# Interface mutations in a minibinder against a Streptomyces SMI1/KNR4 family protein

The starting design was a 75-residue minibinder that laid an N-terminal loop and two helices against its target, an SMI1/KNR4 family protein from Streptomyces. All structures and binding outcomes were computed predictions, not measurements.

Target sequence: MHLAPTFDDLRELLGEPRFLWTDPRPWTELETELGIRFPADYRRFADAYGAILINNQLTIFHPATVWYNLGQEIREEPELWEDIDEDRPPCTFGTGPGEVFPWAHSASSEKAYFKVPRDETDAWAVAVIERDEFVYTEYAMTFNAWMFAYLGDEDEDLAISAREFAPDGPFFSELPQPG

Starting design: PRFYIFTINMRLRKLEKILKKIEEYLEDAEKNPDADEEELEELIKKFEENLEEFEKRVKEYFKVLEEFEKREEKQ

Predicted complex (target, then binder):
Amino acid sequence: MHLAPTFDDLRELLGEPRFLWTDPRPWTELETELGIRFPADYRRFADAYGAILINNQLTIFHPATVWYNLGQEIREEPELWEDIDEDRPPCTFGTGPGEVFPWAHSASSEKAYFKVPRDETDAWAVAVIERDEFVYTEYAMTFNAWMFAYLGDEDEDLAISAREFAPDGPFFSELPQPG
Amino acid sequence: PRFYIFTINMRLRKLEKILKKIEEYLEDAEKNPDADEEELEELIKKFEENLEEFEKRVKEYFKVLEEFEKREEKQ
Repeated sequence: MHLAPTFDDLRELLGEPRFLWTDPRPWTELETELGIRFPADYRRFADAYGAILINNQLTIFHPATVWYNLGQEIREEPELWEDIDEDRPPCTFGTGPGEVFPWAHSASSEKAYFKVPRDETDAWAVAVIERDEFVYTEYAMTFNAWMFAYLGDEDEDLAISAREFAPDGPFFSELPQPG
Repeated sequence: PRFYIFTINMRLRKLEKILKKIEEYLEDAEKNPDADEEELEELIKKFEENLEEFEKRVKEYFKVLEEFEKREEKQ
């Protein structure tokens, strides 16, 4: 049985959001710049919670925040890989079809990416790259599915494991902003 | 603030890679006096640009760390 997790399923595990962002402009401006549409389930989660640190482990970005800004991280990623010629992961960094861009970072040195659909018949996927050996793992999951699996800590195959960081269940804190 | 440490480390890795290319250029140029000076100028420019971005991230990191400490003290 494959029940798609909902925002309410995530909220039940993680707790009540407090950011509750309503202005669409940071998203629409970034989408125009990048030439993509972010997954709706991801955007809903990010607007509800904002820039947060989950389990003292997983940093989530938002397009409206000054620090931990989603747009900055997406723009920077291809540049960071430009001069790395050896042992590259089997992916292209960017926002074009089939390319990957970051949306989260772990304290255990993994980055989580979205993989852009190759065409209208393809779906968004999640990818994780481990920093030290650049091990690439791709999950045929929506954002909600991946996040539910991470928060529930029941999928031993996830590259980012909450087990050691949140033995008593998930929690989060809002990340600071200037002023 | 572990995100910033990771980001700073990525910038350091990139700076190290550029320095290695500069060292290789200088070793080759010592053996080949006709070496292309334009290549060196481009490497130095790239190094300076990445150093500036590294410094911006380090400065931001300390500002973020300061804010974390301020909020903890209000506890």

The binder's loop lay near target Y68 and H105. Helix 1 presented basic residues to target E76, E79, E82 and D83, while helix 2 reached target W67 and P176. Each design was made by mutating the incumbent, the best binder so far, and was compared with it.

## The loop and both helices

F6W+V64F enlarged F6, which lay against target H105, S109, K111 and R131, and V64, which touched target W67 and Y68. The variant was predicted to be a severely compromised binder. No reliable pose emerged to implicate either mutation.

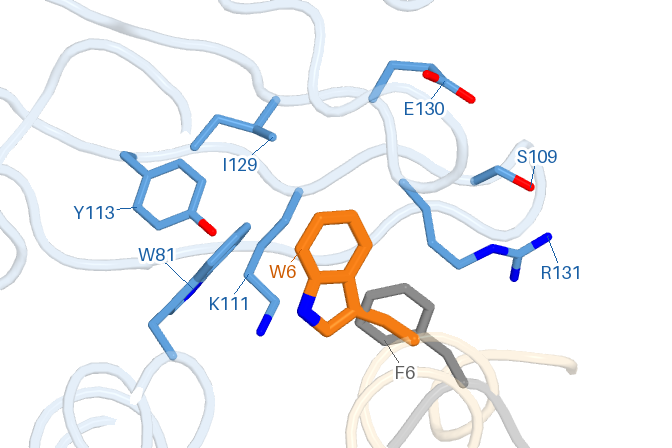
F6W is shown near target S109, K111 and R131, with the old side chain gray, the new one orange and target residues blue. These views use one predicted model apiece and draw its polar contacts as dashes; the text counts only contacts that most of the models share.

R11H+I18N+R57L replaced R11, salt-bridged to target E76 and E79; I18, which grazed target D83; and R57, paired with target E73 and E76. For predicted binding, the combination was very harmful. The binder could not be placed confidently, plausibly because two positive charges facing an acidic helix were gone.

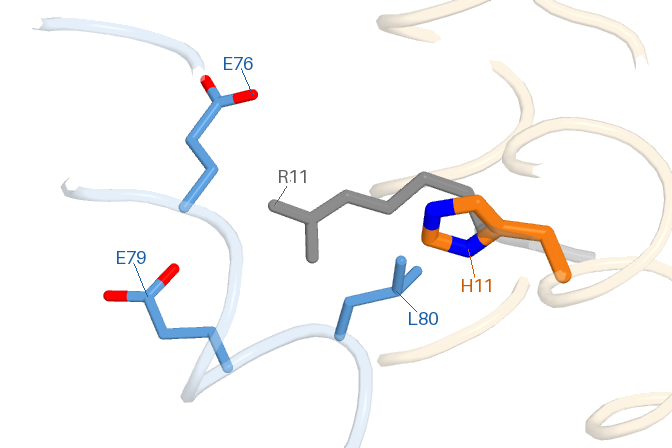
R11H is shown with target E76, E79 and L80.

F3W+Y4M altered the loop, where F3 contacted target F61, Y68, E73 and H105, and Y4 touched target Y68. It rendered the modelled binder far less sticky. Without a dependable pose, the cause remained unclear.

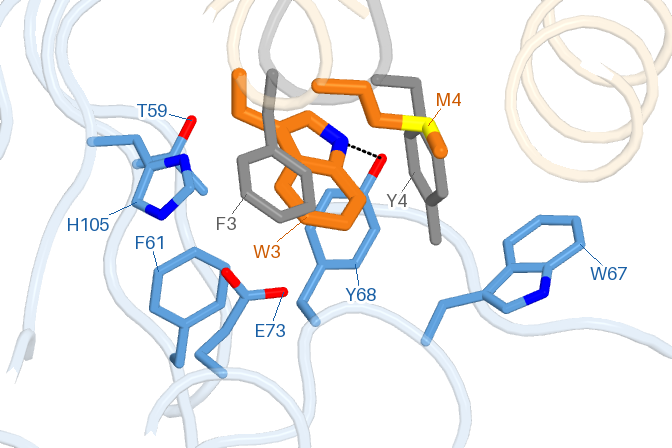
F3W+Y4M is shown with target F61, Y68, E73 and H105.

R11V+R71K changed R11, which touched target L80 alongside its salt bridges, and R71, which rested on target P176. The pair greatly weakened predicted affinity and left the pose uncertain. Losing the charge at position 11 was again a possible cause.

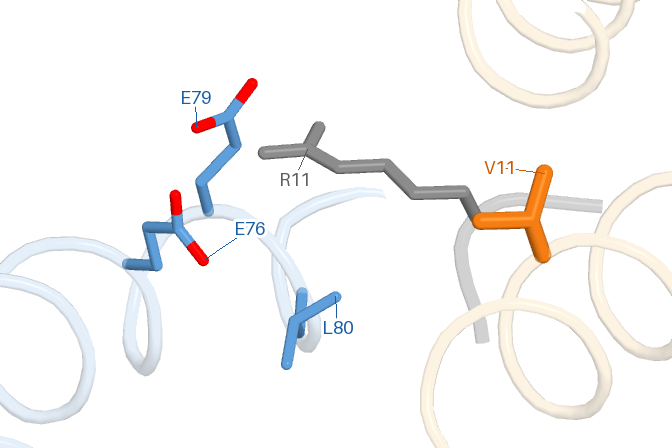
R11V is shown with target E76, E79 and L80.

## The target surface around R131 and F134

M10F+R13W+E67A replaced M10, beside target R131; R13, beside target F134; and E67, against target W67 and P176. Predicted binding improved, and this design became the incumbent. F10 nestled among target L80, W81, I84 and F134, W13 covered the last two, and A67 kept the old contacts. Binder K14 also gained backbone hydrogen bonds to target L80 and E82. Burial of the hydrophobic patch probably helped, although no mutation was tested alone.

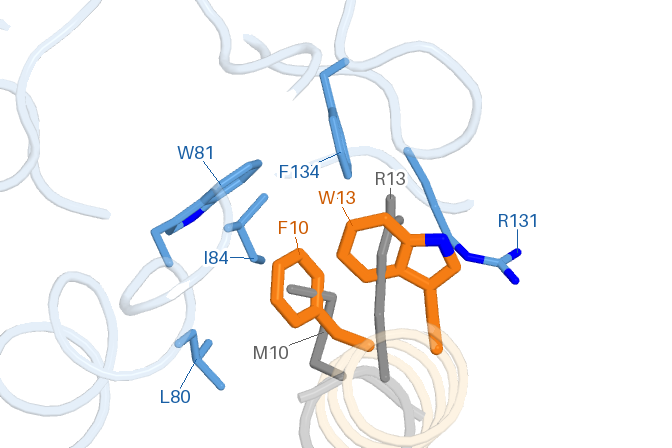
M10F+R13W is shown with target L80, W81, I84, R131 and F134.

F3S+F10Y+R71W changed F3, now only brushing target Y68 and H105; F10, in the hydrophobic patch; and R71, hydrogen-bonded to the target E174 backbone. This form was predicted to perform worse than the incumbent. The pose shifted: S3 hydrogen-bonded to target Y68, Y10 moved to target K111 and R131, and W71 found no lasting partner. The added hydroxyl at position 10 may have suited the patch poorly.

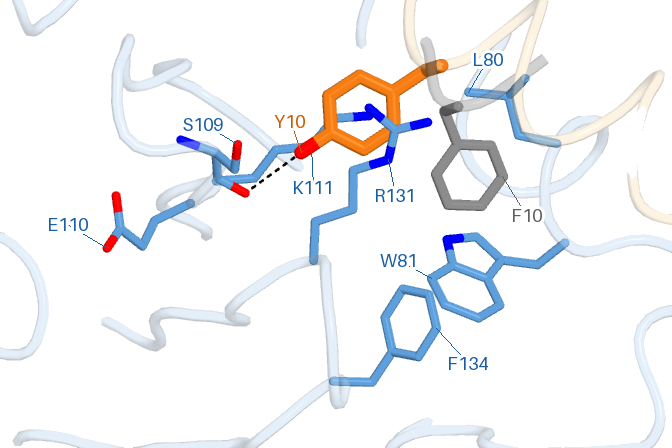
F10Y is shown with target L80, W81, K111, R131 and F134.

## The target's acidic helix and adjoining loop

T7N+K17Y replaced T7, which touched target L80, and K17, which had no persistent contact. The variant behaved as an improved binder in the model and became the incumbent. N7 kept its packing and hydrogen-bonded to target E73, E76 and K111. Y17 lay on target I84 and bonded to the backbone of target D85 and E86. Either set of contacts could have explained the gain.

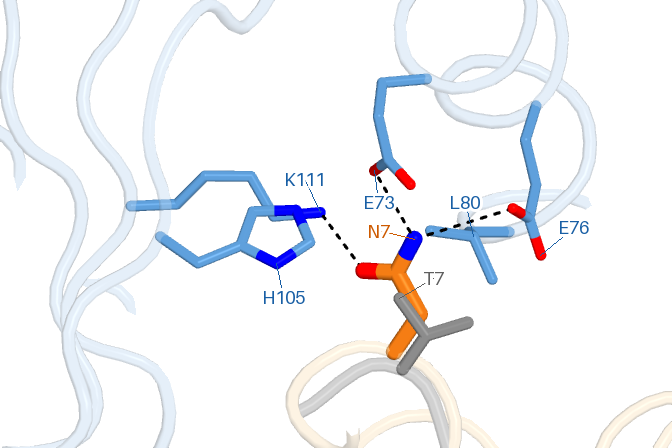
T7N is shown with target E73, E76, L80 and K111.

N7Q+K14L lengthened N7 within that network and replaced K14, which hydrogen-bonded to the backbone of target E79, L80 and E82. For computed binding, the pair was highly detrimental. Q7 retained only the bond to target E73, and L14 only packing against target I84. Glutamine was probably too long for the site, and leucine's side chain could not donate hydrogen bonds.

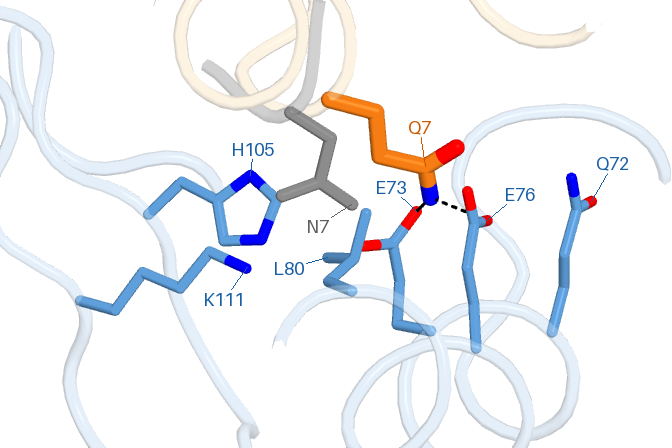
N7Q is shown with target E73, E76, L80 and K111.

N7S+K46A shortened N7, with its three polar partners, and K46, which leaned on target D83. It made the binder less sticky in the prediction. S7 held no steady contact and A46 scarcely reached target D83. Serine was likely too short to sustain the network, though the lysine's loss may have contributed.

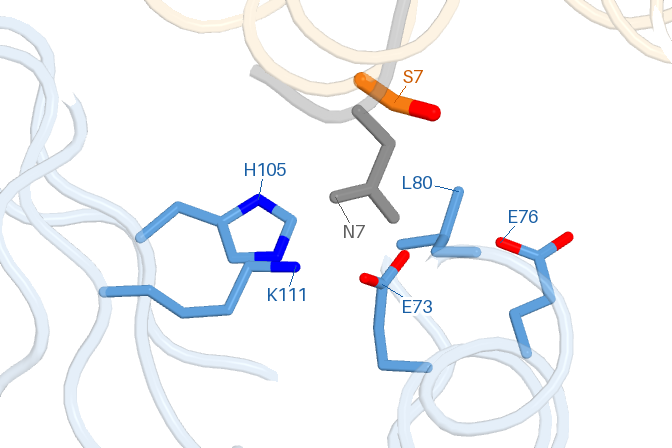
N7S is shown with target E73, E76, L80 and K111.

## The loop and the start of helix 1

F3V+F6W+F68Y changed F3, now against target L53, Y68 and L175; F6, among target H105, S109, E110, K111 and R131; and F68, on target P176. Predicted affinity was essentially unchanged, and the incumbent stayed. V3 touched target T59 and H105, W6 added backbone hydrogen bonds to target S109 and E110, and binder Y68 still met target P176. The mutations were either individually neutral or offset one another.

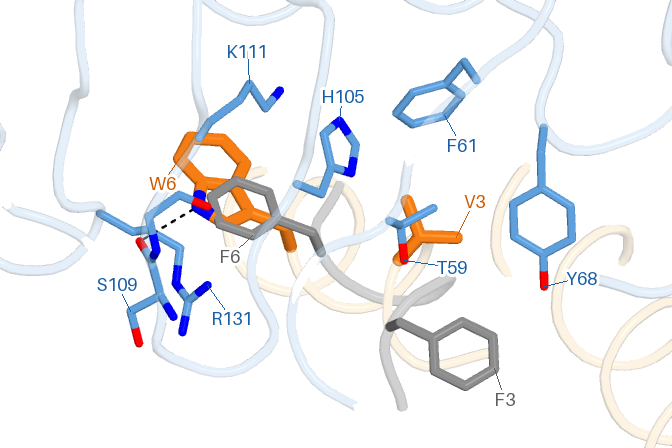
F3V+F6W is shown with target T59, H105, S109, E110 and K111.

F10Y+R11E modified F10 in the hydrophobic patch and reversed the charge of R11, paired with target E76 and E79. Predicted binding fell sharply, and no reliable pose remained. Repulsion between glutamates was a likely cause, perhaps compounded by the tyrosine hydroxyl.

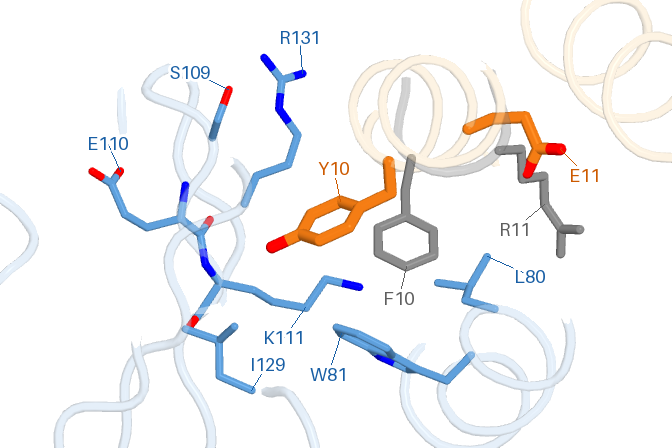
F10Y+R11E is shown with target L80, W81, K111 and R131.

## The target surface around W67, Y68 and P176

I5D+V64F replaced I5, which lacked a stable partner, and V64, against target W67 and Y68. This form was predicted to outperform the incumbent and succeeded it. D5 hydrogen-bonded to target Y68, while F64 extended the packing to target L175 and P176, plausibly filling a nonpolar gap. V64F and F6W had now each been tolerated, suggesting that their earlier joint failure depended on the pairing or the starting background.

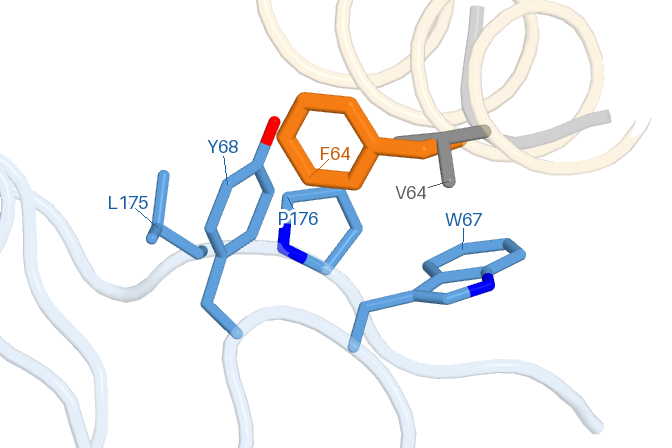
V64F is shown with target W67, Y68, L175 and P176.

F3Y+A67I enlarged F3, against target L53, Y68 and L175, and A67, against target W67 and P176. The modelled variant was about equivalent to the incumbent, which was retained. Both positions kept their partners, and a new hydrogen bond from Y3 to target T59 brought no evident net benefit.

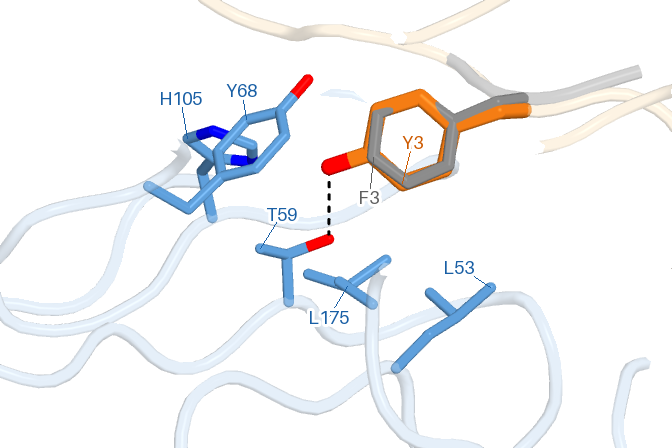
F3Y is shown with target L53, T59, Y68 and L175.

R57F+F64D replaced R57, salt-bridged to target E76, and F64, among target W67, Y68, L175 and P176. For predicted binding, this was harmful. In a shifted pose, F57 touched target E76 without a salt bridge, and D64 contacted only target W67. Lost charge pairing and a carboxylate on a nonpolar surface may both have mattered.

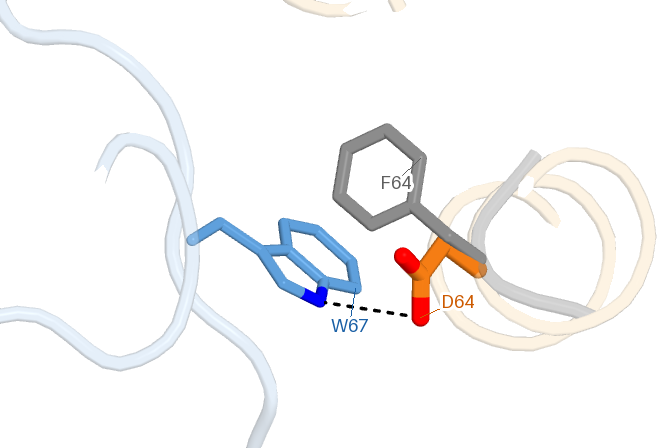
F64D is shown with target W67, the old binder overlaid on the new pose.

## The middle of helix 1

D5N+W13R+Y17E changed D5, bonded to target Y68; W13, on target I84 and F134; and Y17, against target I84 and the D85 backbone. It left the binder less sticky by prediction. N5 kept the hydrogen bond, R13 touched target F134 and bonded to the backbone of target R131 and D132, and E17 made no lasting contact. Uncovering target I84 and adding an acid near an acidic loop probably outweighed the new bonds.

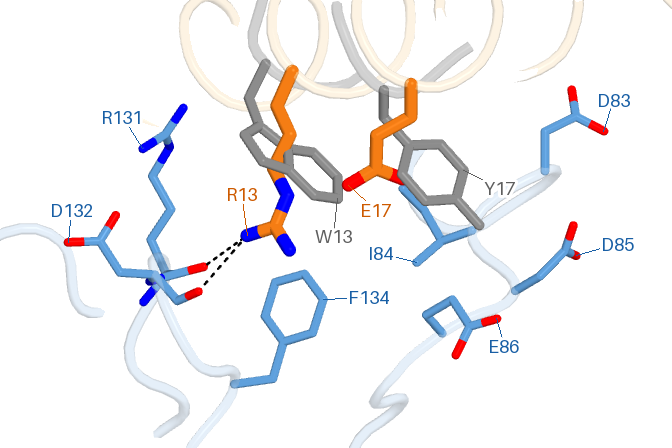
W13R+Y17E is shown with target I84, D85, R131, D132 and F134.

R11Y+K14M replaced R11, paired with target E76 and E79, and K14, bonded to the backbone of target E79, L80 and E82. The pair weakened predicted affinity. Y11 merely touched target L80, and M14 lay on target D83 and I84. Packing apparently could not substitute for the charged groups at the end of this acidic helix.

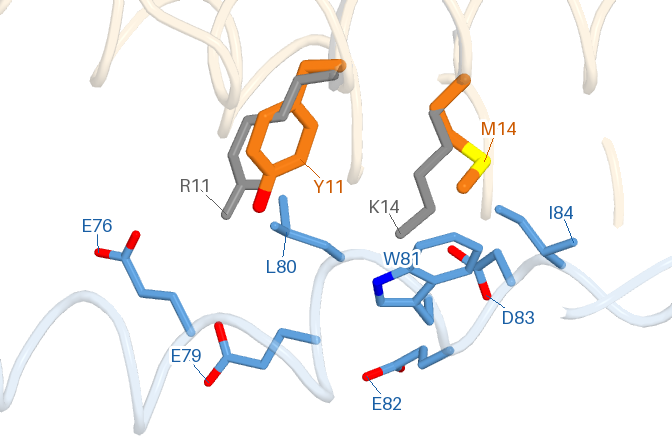
R11Y+K14M is shown with target E76, E79, L80, D83 and I84.

## The whole interface

The best design carried I5D+T7N+M10F+R13W+K17Y+V64F+E67A and was predicted to bind far better than the start, with a confidently modelled interface.

Final design: PRFYDFNINFRLWKLEYILKKIEEYLEDAEKNPDADEEELEELIKKFEENLEEFEKRVKEYFKFLEAFEKREEKQ

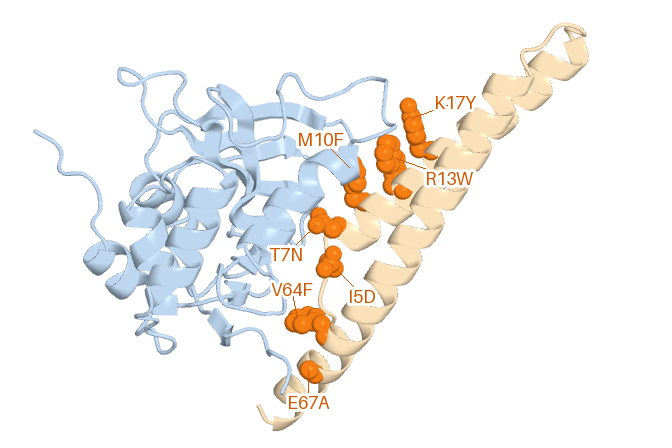
The final complex is shown with the target pale blue, the binder pale orange and side chains differing from the start as orange spheres.

The predictions favored aromatic cover of two hydrophobic patches: binder F10, W13 and Y17 around target I84 and F134, and binder F64 among target W67, Y68, L175 and P176. Between the patches, they favored binder N7 for its hydrogen-bond network, R11 and R57 for salt bridges, and K14 for bonds to the target backbone. Binder positions 3, 6, 67 and 68 tolerated some nonpolar or aromatic alternatives in later designs.

Because mutations always came in groups, these preferences were inferred. The predictions disfavored designs that removed the positive charge at binder positions 11, 14 or 57, lengthened or shortened N7, added a hydroxyl to F10, or placed an acid at positions 17 or 64.